Student: What is the target, and where does the binder sit?

Tutor: It is a polymerase nucleotidyl transferase domain-containing protein from Pseudomonadota. The site spans helices, a strand and loops, mixing hydrophobic and polar side chains.

Student: The target sequence is: MTRSRLLEQLSALRPWLKSQGVTRMAVFGSHARDEAGPKSDIDLLVEFAPGRTPDLFAFAGLKLELERRLGAPVDLFTPNSLHPGLRERIEGSLIDA

The starting 82-residue minibinder is: QIEDSLLRSAKAVKRIGLIILRKNEGRPTKEDKERFEAAIKILESHIKFAEEAGDPESKEFARRLKRALRVLKRVYREYFER

Folding the sequences together gives this model.
Amino acid sequence: MTRSRLLEQLSALRPWLKSQGVTRMAVFGSHARDEAGPKSDIDLLVEFAPGRTPDLFAFAGLKLELERRLGAPVDLFTPNSLHPGLRERIEGSLIDA
Amino acid sequence: QIEDSLLRSAKAVKRIGLIILRKNEGRPTKEDKERFEAAIKILESHIKFAEEAGDPESKEFARRLKRALRVLKRVYREYFER
Repeated sequence: MTRSRLLEQLSALRPWLKSQGVTRMAVFGSHARDEAGPKSDIDLLVEFAPGRTPDLFAFAGLKLELERRLGAPVDLFTPNSLHPGLRERIEGSLIDA
Repeated sequence: QIEDSLLRSAKAVKRIGLIILRKNEGRPTKEDKERFEAAIKILESHIKFAEEAGDPESKEFARRLKRALRVLKRVYREYFER
């Protein structure tokens, strides 16, 4: 899936993601660089409203629903789950959706 | 935050298993299995990224996540791989 196509799909999902407490989402990794192959995972960063941060199993449910809706594997992250070194590696390649 | 939630998952693994059993009268569904598998993949991805960072704090985070992952995998085997 191209970056443009992914951003279109994420834009369409924004109202549903907001209902789940998501306040920001961004693409990184191979899809952000428009270098994704047929088997590439979609790397997504999502931020949640205060008091809306899910536990692990709710986060897993969100991942599964995103995979169903996008038709591709999703690696789902939130800023608080990224260490400073790793966060810095991806910060320059984030594409807001 | 998610970091707190990931670490709390080791404490909550038995509680989540009990919720699944109560919901389905002791018979986990395909959806339950998929959610456990997704949770395992989430932990594996975070471990991979933390180890790739390579600094001591990231390595310690990865070690903590690996401990949680071992507990989650044990529960998965007990409920879904008989």

Tutor: All structures here are modelled, so every binding effect is a prediction, not a measurement.

Student: Would the binder carrying p.Ser45Ala bind more weakly than the start, or more strongly?

Tutor: Probably neither; the predictions are roughly equal. In helix 2, Ser45 hydrogen-bonds to target Asp75, while alanine simply rests against it, so the hydroxyl seems dispensable. The start remains the reference, the best design so far, on which each candidate is built. Only improvements carry forward.

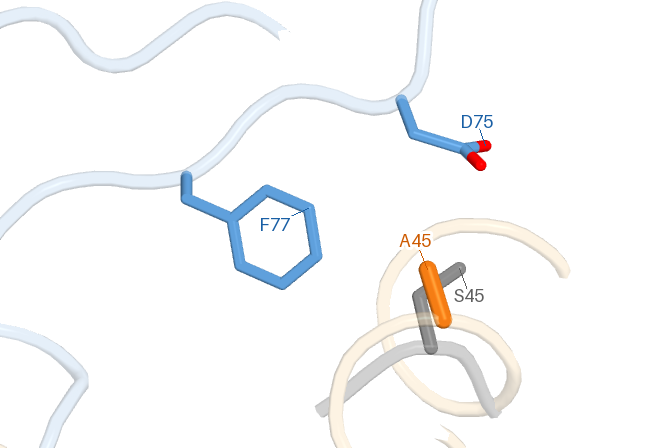
p.Ser45Ala beside target Asp75 and Phe77, with the old side chain gray, the new one orange and target residues blue. These views use one predicted model apiece and draw its polar contacts as dashes; the description keeps to bonds found in a majority of the models.

Student: Is the effect of p.Glu34Gln on affinity positive, negative or null?

Tutor: Null, as computed. Charged or neutral, this helix 2 residue only grazes target Leu64.

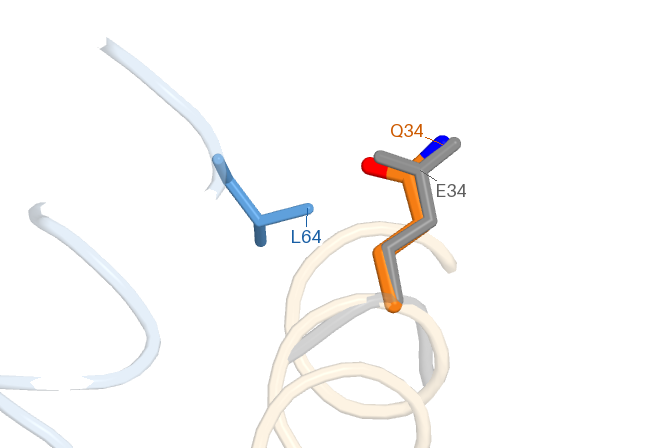
p.Glu34Gln beside target Leu64.

Student: Following p.Glu3Lys, how does binding compare?

Tutor: It is predicted to be comparable. This loop residue goes from brushing target Asn80 to lying against His83, with no evident benefit.

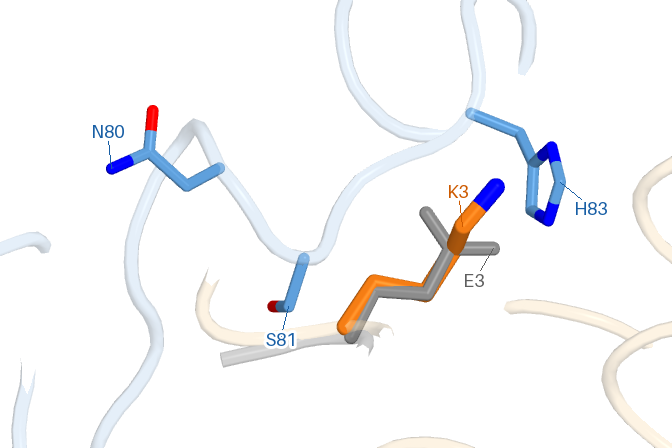
p.Glu3Lys with target Asn80, Ser81 and His83.

Student: Quick check on p.Arg35Leu: gain, loss or wash?

Tutor: A predicted gain. Arg35, in helix 2, leans on target Phe57 and hydrogen-bonds to its backbone. Leucine gives up that bond but touches both Phe57 and Ala60, and binder Ile20 also reaches Phe57. A nonpolar side chain plausibly suits this hydrophobic patch better. This candidate becomes the reference.

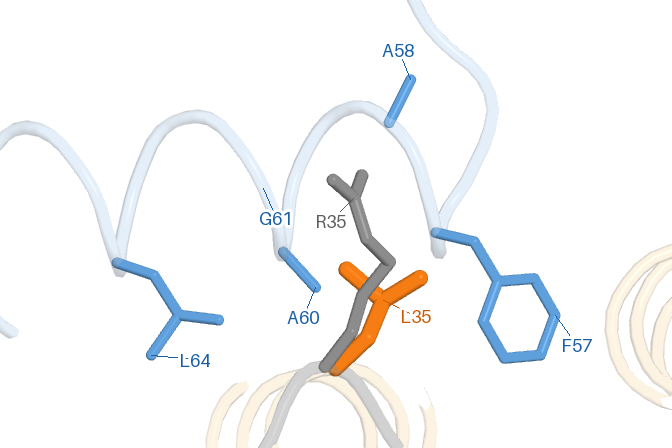
p.Arg35Leu with target Phe57, Ala60 and Leu64.

Student: Do p.Ser5Glu, p.Lys41Glu and p.Lys48Arg together improve binding?

Tutor: No, modelled binding stays about the same. Glu41 adds a salt bridge to target Lys63, which Lys41 merely touches, but nearby target Glu67 may offset the attraction. Binder positions 5 and 48 stay peripheral.

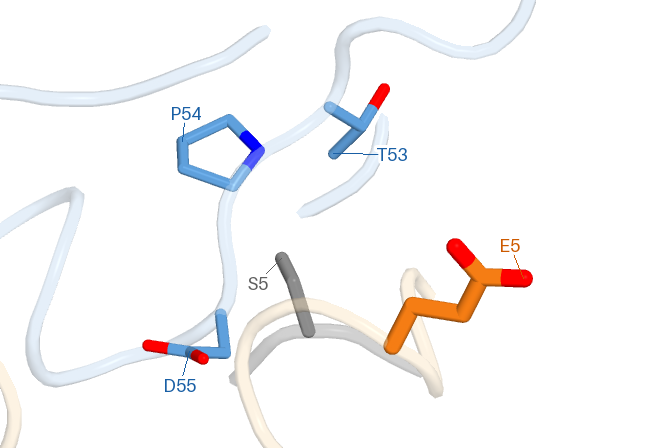
p.Ser5Glu with target Thr53, Pro54 and Asp55.

Student: Does p.Ala39Ile disrupt association?

Tutor: Yes, predicted binding weakens. Both residues meet target Leu56 and Phe57 from helix 2, but with isoleucine, binder Phe36 loses Phe57 and binder Leu43 loses Leu56. The branched side chain probably holds its neighbours away.

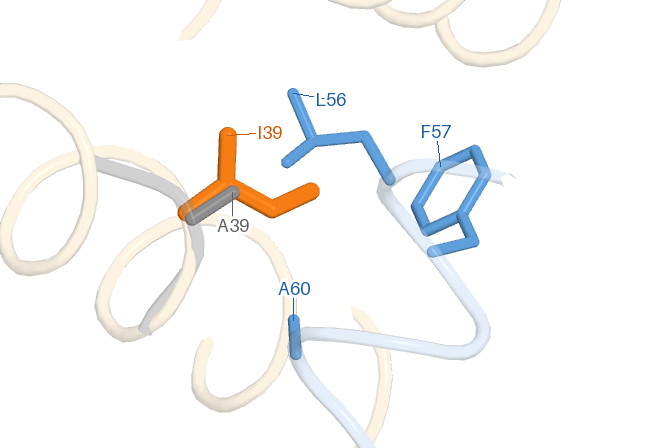
p.Ala39Ile with target Leu56, Phe57 and Ala60.

Student: Would a candidate with p.Ala39Trp, p.Ile42Val and p.Phe61Gln be weaker or stronger?

Tutor: Far weaker, by prediction. In the reference, Ile42 nestles among target Leu56, Phe59, Ala60 and Lys63, while binder Phe61 meets target His83 and Leu86. The candidate cannot be placed reliably, so its contacts are unknown. Crowding by tryptophan is plausible, but not isolated.

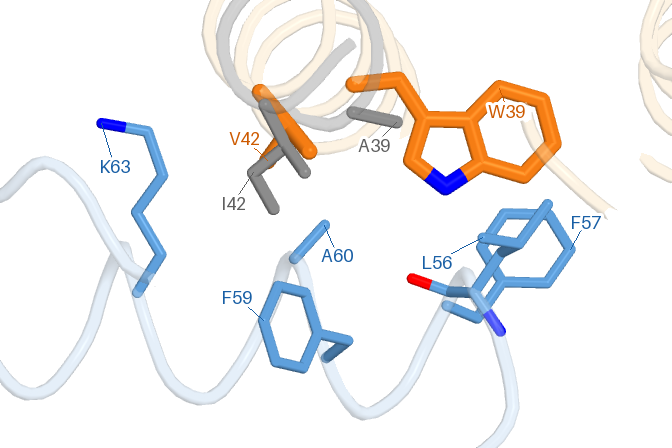
p.Ile42Val and p.Ala39Trp with target Leu56, Phe57, Phe59, Ala60 and Lys63.

Student: Is the effect of p.Ser9Lys positive, negative or null?

Tutor: Null is the expectation. Neither side chain at this loop position keeps contact with the target.

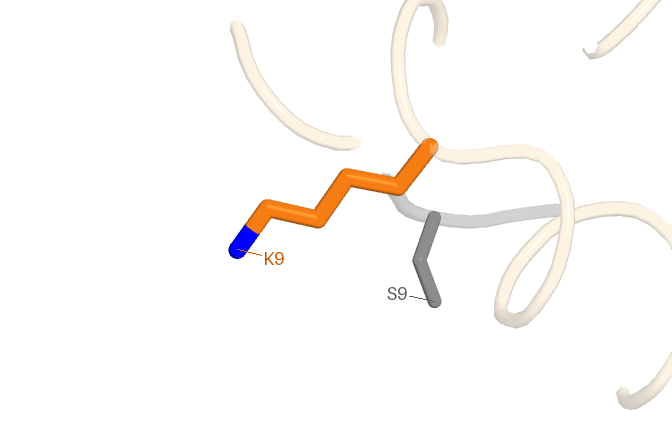
p.Ser9Lys, with no target residue near enough to draw.

Student: After p.Val13Met, p.Glu57Ser and p.Phe61Tyr, how does the binder compare?

Tutor: It is predicted to bind worse. In helix 3, Ser57 adds a hydrogen bond to target His83, but Tyr61 gives up phenylalanine's contacts with target His83 and Leu86, only skimming Ser81. Binder Met13 loses valine's faint touch on target Phe57. Lost packing may outweigh the new bond.

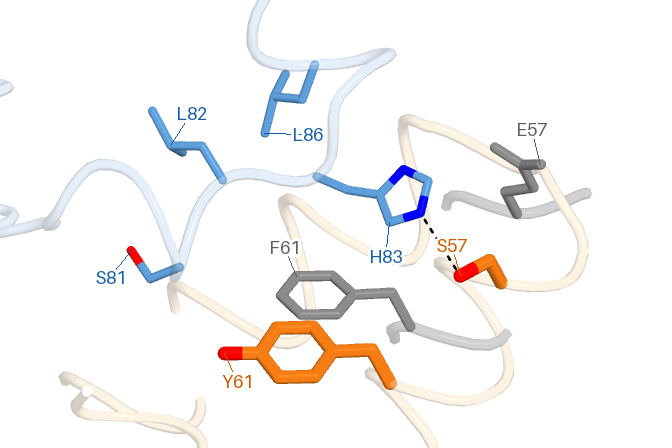
p.Phe61Tyr and p.Glu57Ser with target Ser81, His83 and Leu86.

Student: Gain, loss or wash for p.Glu34Tyr, p.Ala39Met and p.Ile42Tyr?

Tutor: A large computed loss, with no trustworthy bound arrangement. Binder Ala39 and Ile42 both sit against target Leu56, so enlarging them may overfill that space.

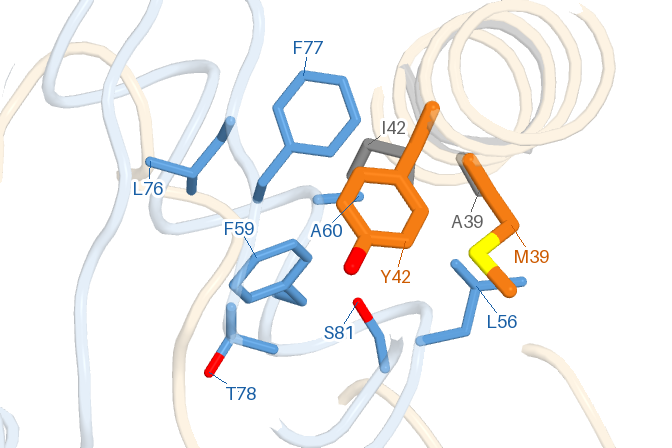
p.Ile42Tyr and p.Ala39Met laid onto the earlier design's pose, with target Leu56, Phe59, Ala60 and Phe77.

Student: Do p.Ala39Gln, p.Ala50Gly and p.Glu57Tyr make it bind better?

Tutor: No, predicted binding is far worse, and the placement is uncertain. Glutamine could push a polar group against target Leu56 and Phe57, glycine could loosen helix 2, and tyrosine replaces a glutamate touching target His83. Their effects cannot be separated.

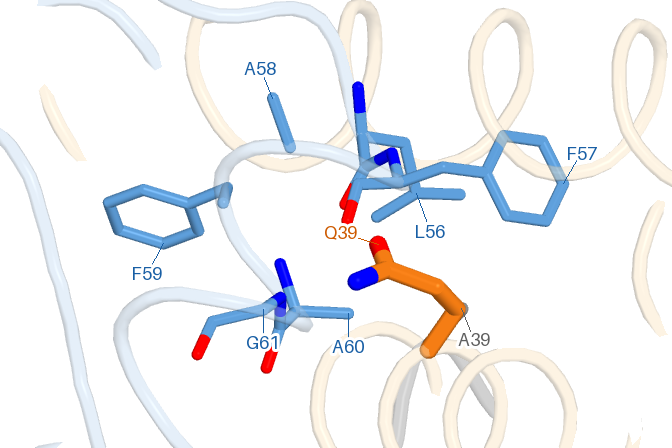
p.Ala39Gln laid onto the earlier design's pose, with target Leu56, Phe57 and Ala60.

Student: Does p.Glu3Gly disrupt association?

Tutor: No, modelled association is essentially unaffected. In this reference, Glu3 shares a backbone hydrogen bond with target Asn80, whereas glycine just brushes target Ser81. That bond apparently matters little.

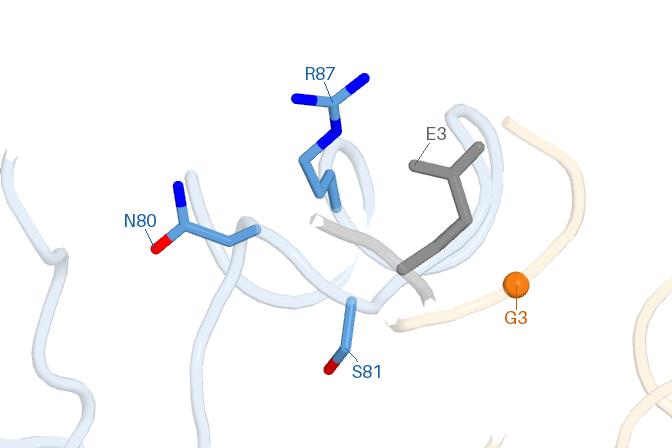
p.Glu3Gly with target Asn80, Ser81 and Arg87.

Student: Would p.Phe36Met, p.Ala39Ile and p.Glu52Arg make binding weaker or stronger?

Tutor: Weaker, the prediction says. Met36 loses phenylalanine's contact with target Phe57, and binder Leu6, Ile42 and Leu43 all leave target Leu56. Position 52 only grazes target Arg89 with either charge. This resembles p.Ala39Ile alone, though the other substitutions may contribute.

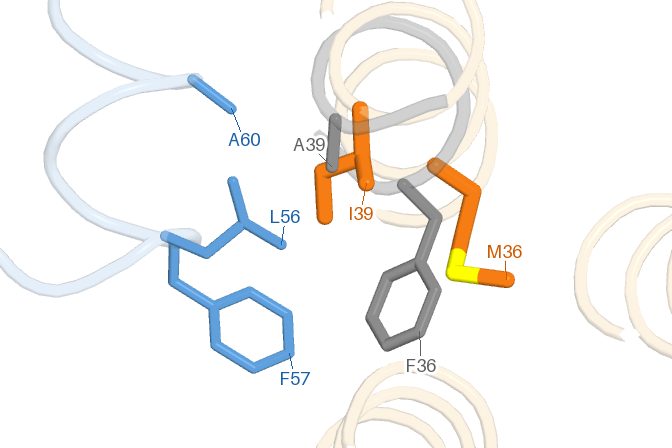
p.Ala39Ile and p.Phe36Met with target Leu56, Phe57 and Ala60.

Student: Is p.Phe49Leu positive, negative or null for affinity?

Tutor: Null, as modelled. Leucine in helix 2 keeps target Phe77, Leu82 and Leu86 but no longer reaches Ile90. A smaller hydrophobic side chain seems sufficient.

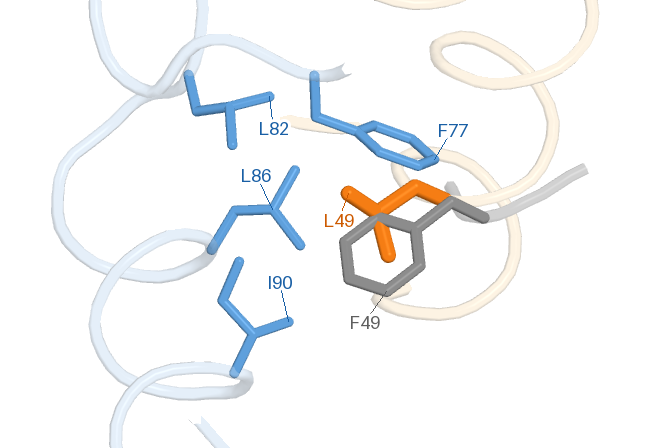
p.Phe49Leu with target Phe77, Leu82, Leu86 and Ile90.

Student: Following p.Glu34Tyr alone, how does binding compare?

Tutor: It is expected to be comparable. Tyrosine, like glutamate, only skims target Leu64. This points to the substitutions at 39 and 42 as the trouble in the earlier Tyr34 candidate.

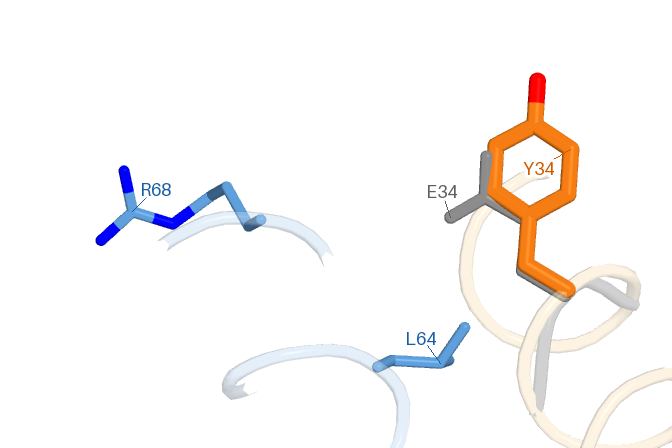
p.Glu34Tyr with target Leu64 and Arg68.

Student: And p.Leu7Ile, p.Ala38Val and p.Leu72Tyr: gain, loss or wash?

Tutor: A large predicted loss. Val38 keeps alanine's contacts with target Ala60, Lys63 and Leu64, and position 7 stays unengaged. Tyrosine at 72, in helix 3, meets target Leu56 instead of Phe57, which binder Leu35 and Ala39 also lose. Added bulk at 38 or 72 may shift the binder off that ring.

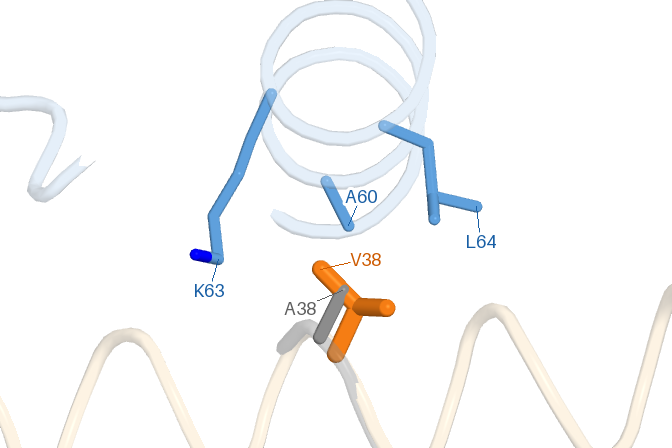
p.Ala38Val with target Ala60, Lys63 and Leu64.

Student: Do p.Phe49Leu, p.Ala50Asn and p.Phe61Met improve binding?

Tutor: Yes, predicted binding goes up, making this the reference. Where Ala50 hardly reaches target Leu86, asparagine rests on it and hydrogen-bonds to the target's Ser81 backbone. Met61 trades target His83 and Leu86 for Ser81, and Leu49 again keeps target Phe77, Leu82 and Leu86. Binder His46 moves its hydrogen bond from target Ser81 to the Thr78 backbone. The set may fit this target loop better. Since p.Phe49Leu alone is neutral, the other substitutions probably matter, but neither is isolated.

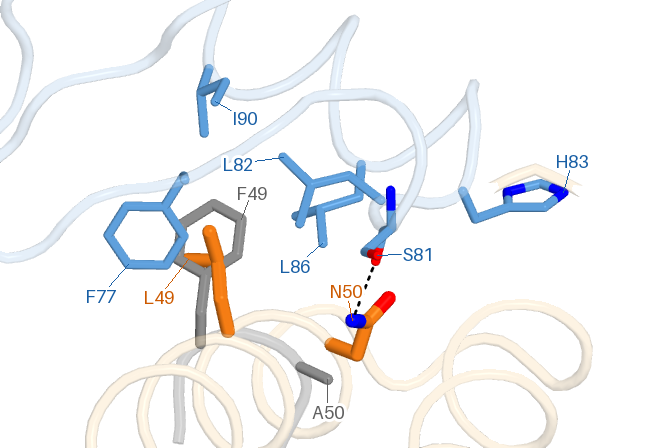
p.Phe49Leu and p.Ala50Asn with target Phe77, Ser81, Leu82 and Leu86.

Student: Which design is best overall?

Tutor: The one carrying p.Arg35Leu, p.Phe49Leu, p.Ala50Asn and p.Phe61Met. Its interface is confidently modelled, and it is predicted to bind far better than the start: QIEDSLLRSAKAVKRIGLIILRKNEGRPTKEDKELFEAAIKILESHIKLNEEAGDPESKEMARRLKRALRVLKRVYREYFER

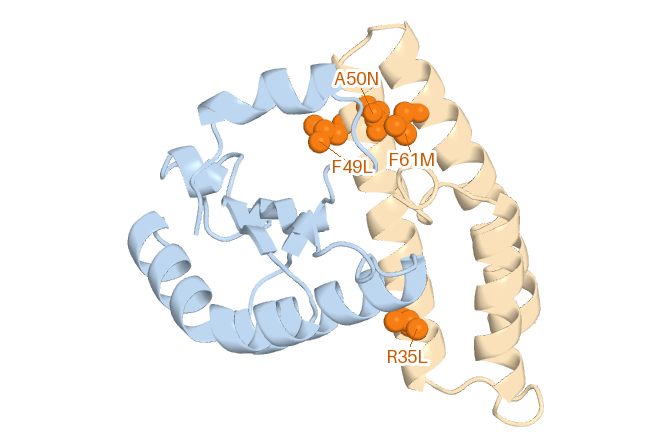
The final complex, with the target pale blue, the binder pale orange and side chains that differ from the start as orange spheres.

Student: What does this target want from a binder?

Tutor: The predictions favor an interface carried mainly by helix 2. Around target Leu56, Phe57 and Ala60, they favor hydrophobic binder residues: Leu35, Phe36, Ile42 and Leu43, supported by Leu72. Near target Phe77, Ser81 and Leu86, they favor keeping binder His46 alongside the combination of Leu49, hydrogen-bonding Asn50 and Met61.

They also favor alanine at binder position 39, since every candidate enlarging it fares worse. Extra bulk at 38, 42 or 72 looks worth avoiding too, though that evidence comes only from combined substitutions. The changes at binder positions 3, 9, 34 and 45 make little predicted difference.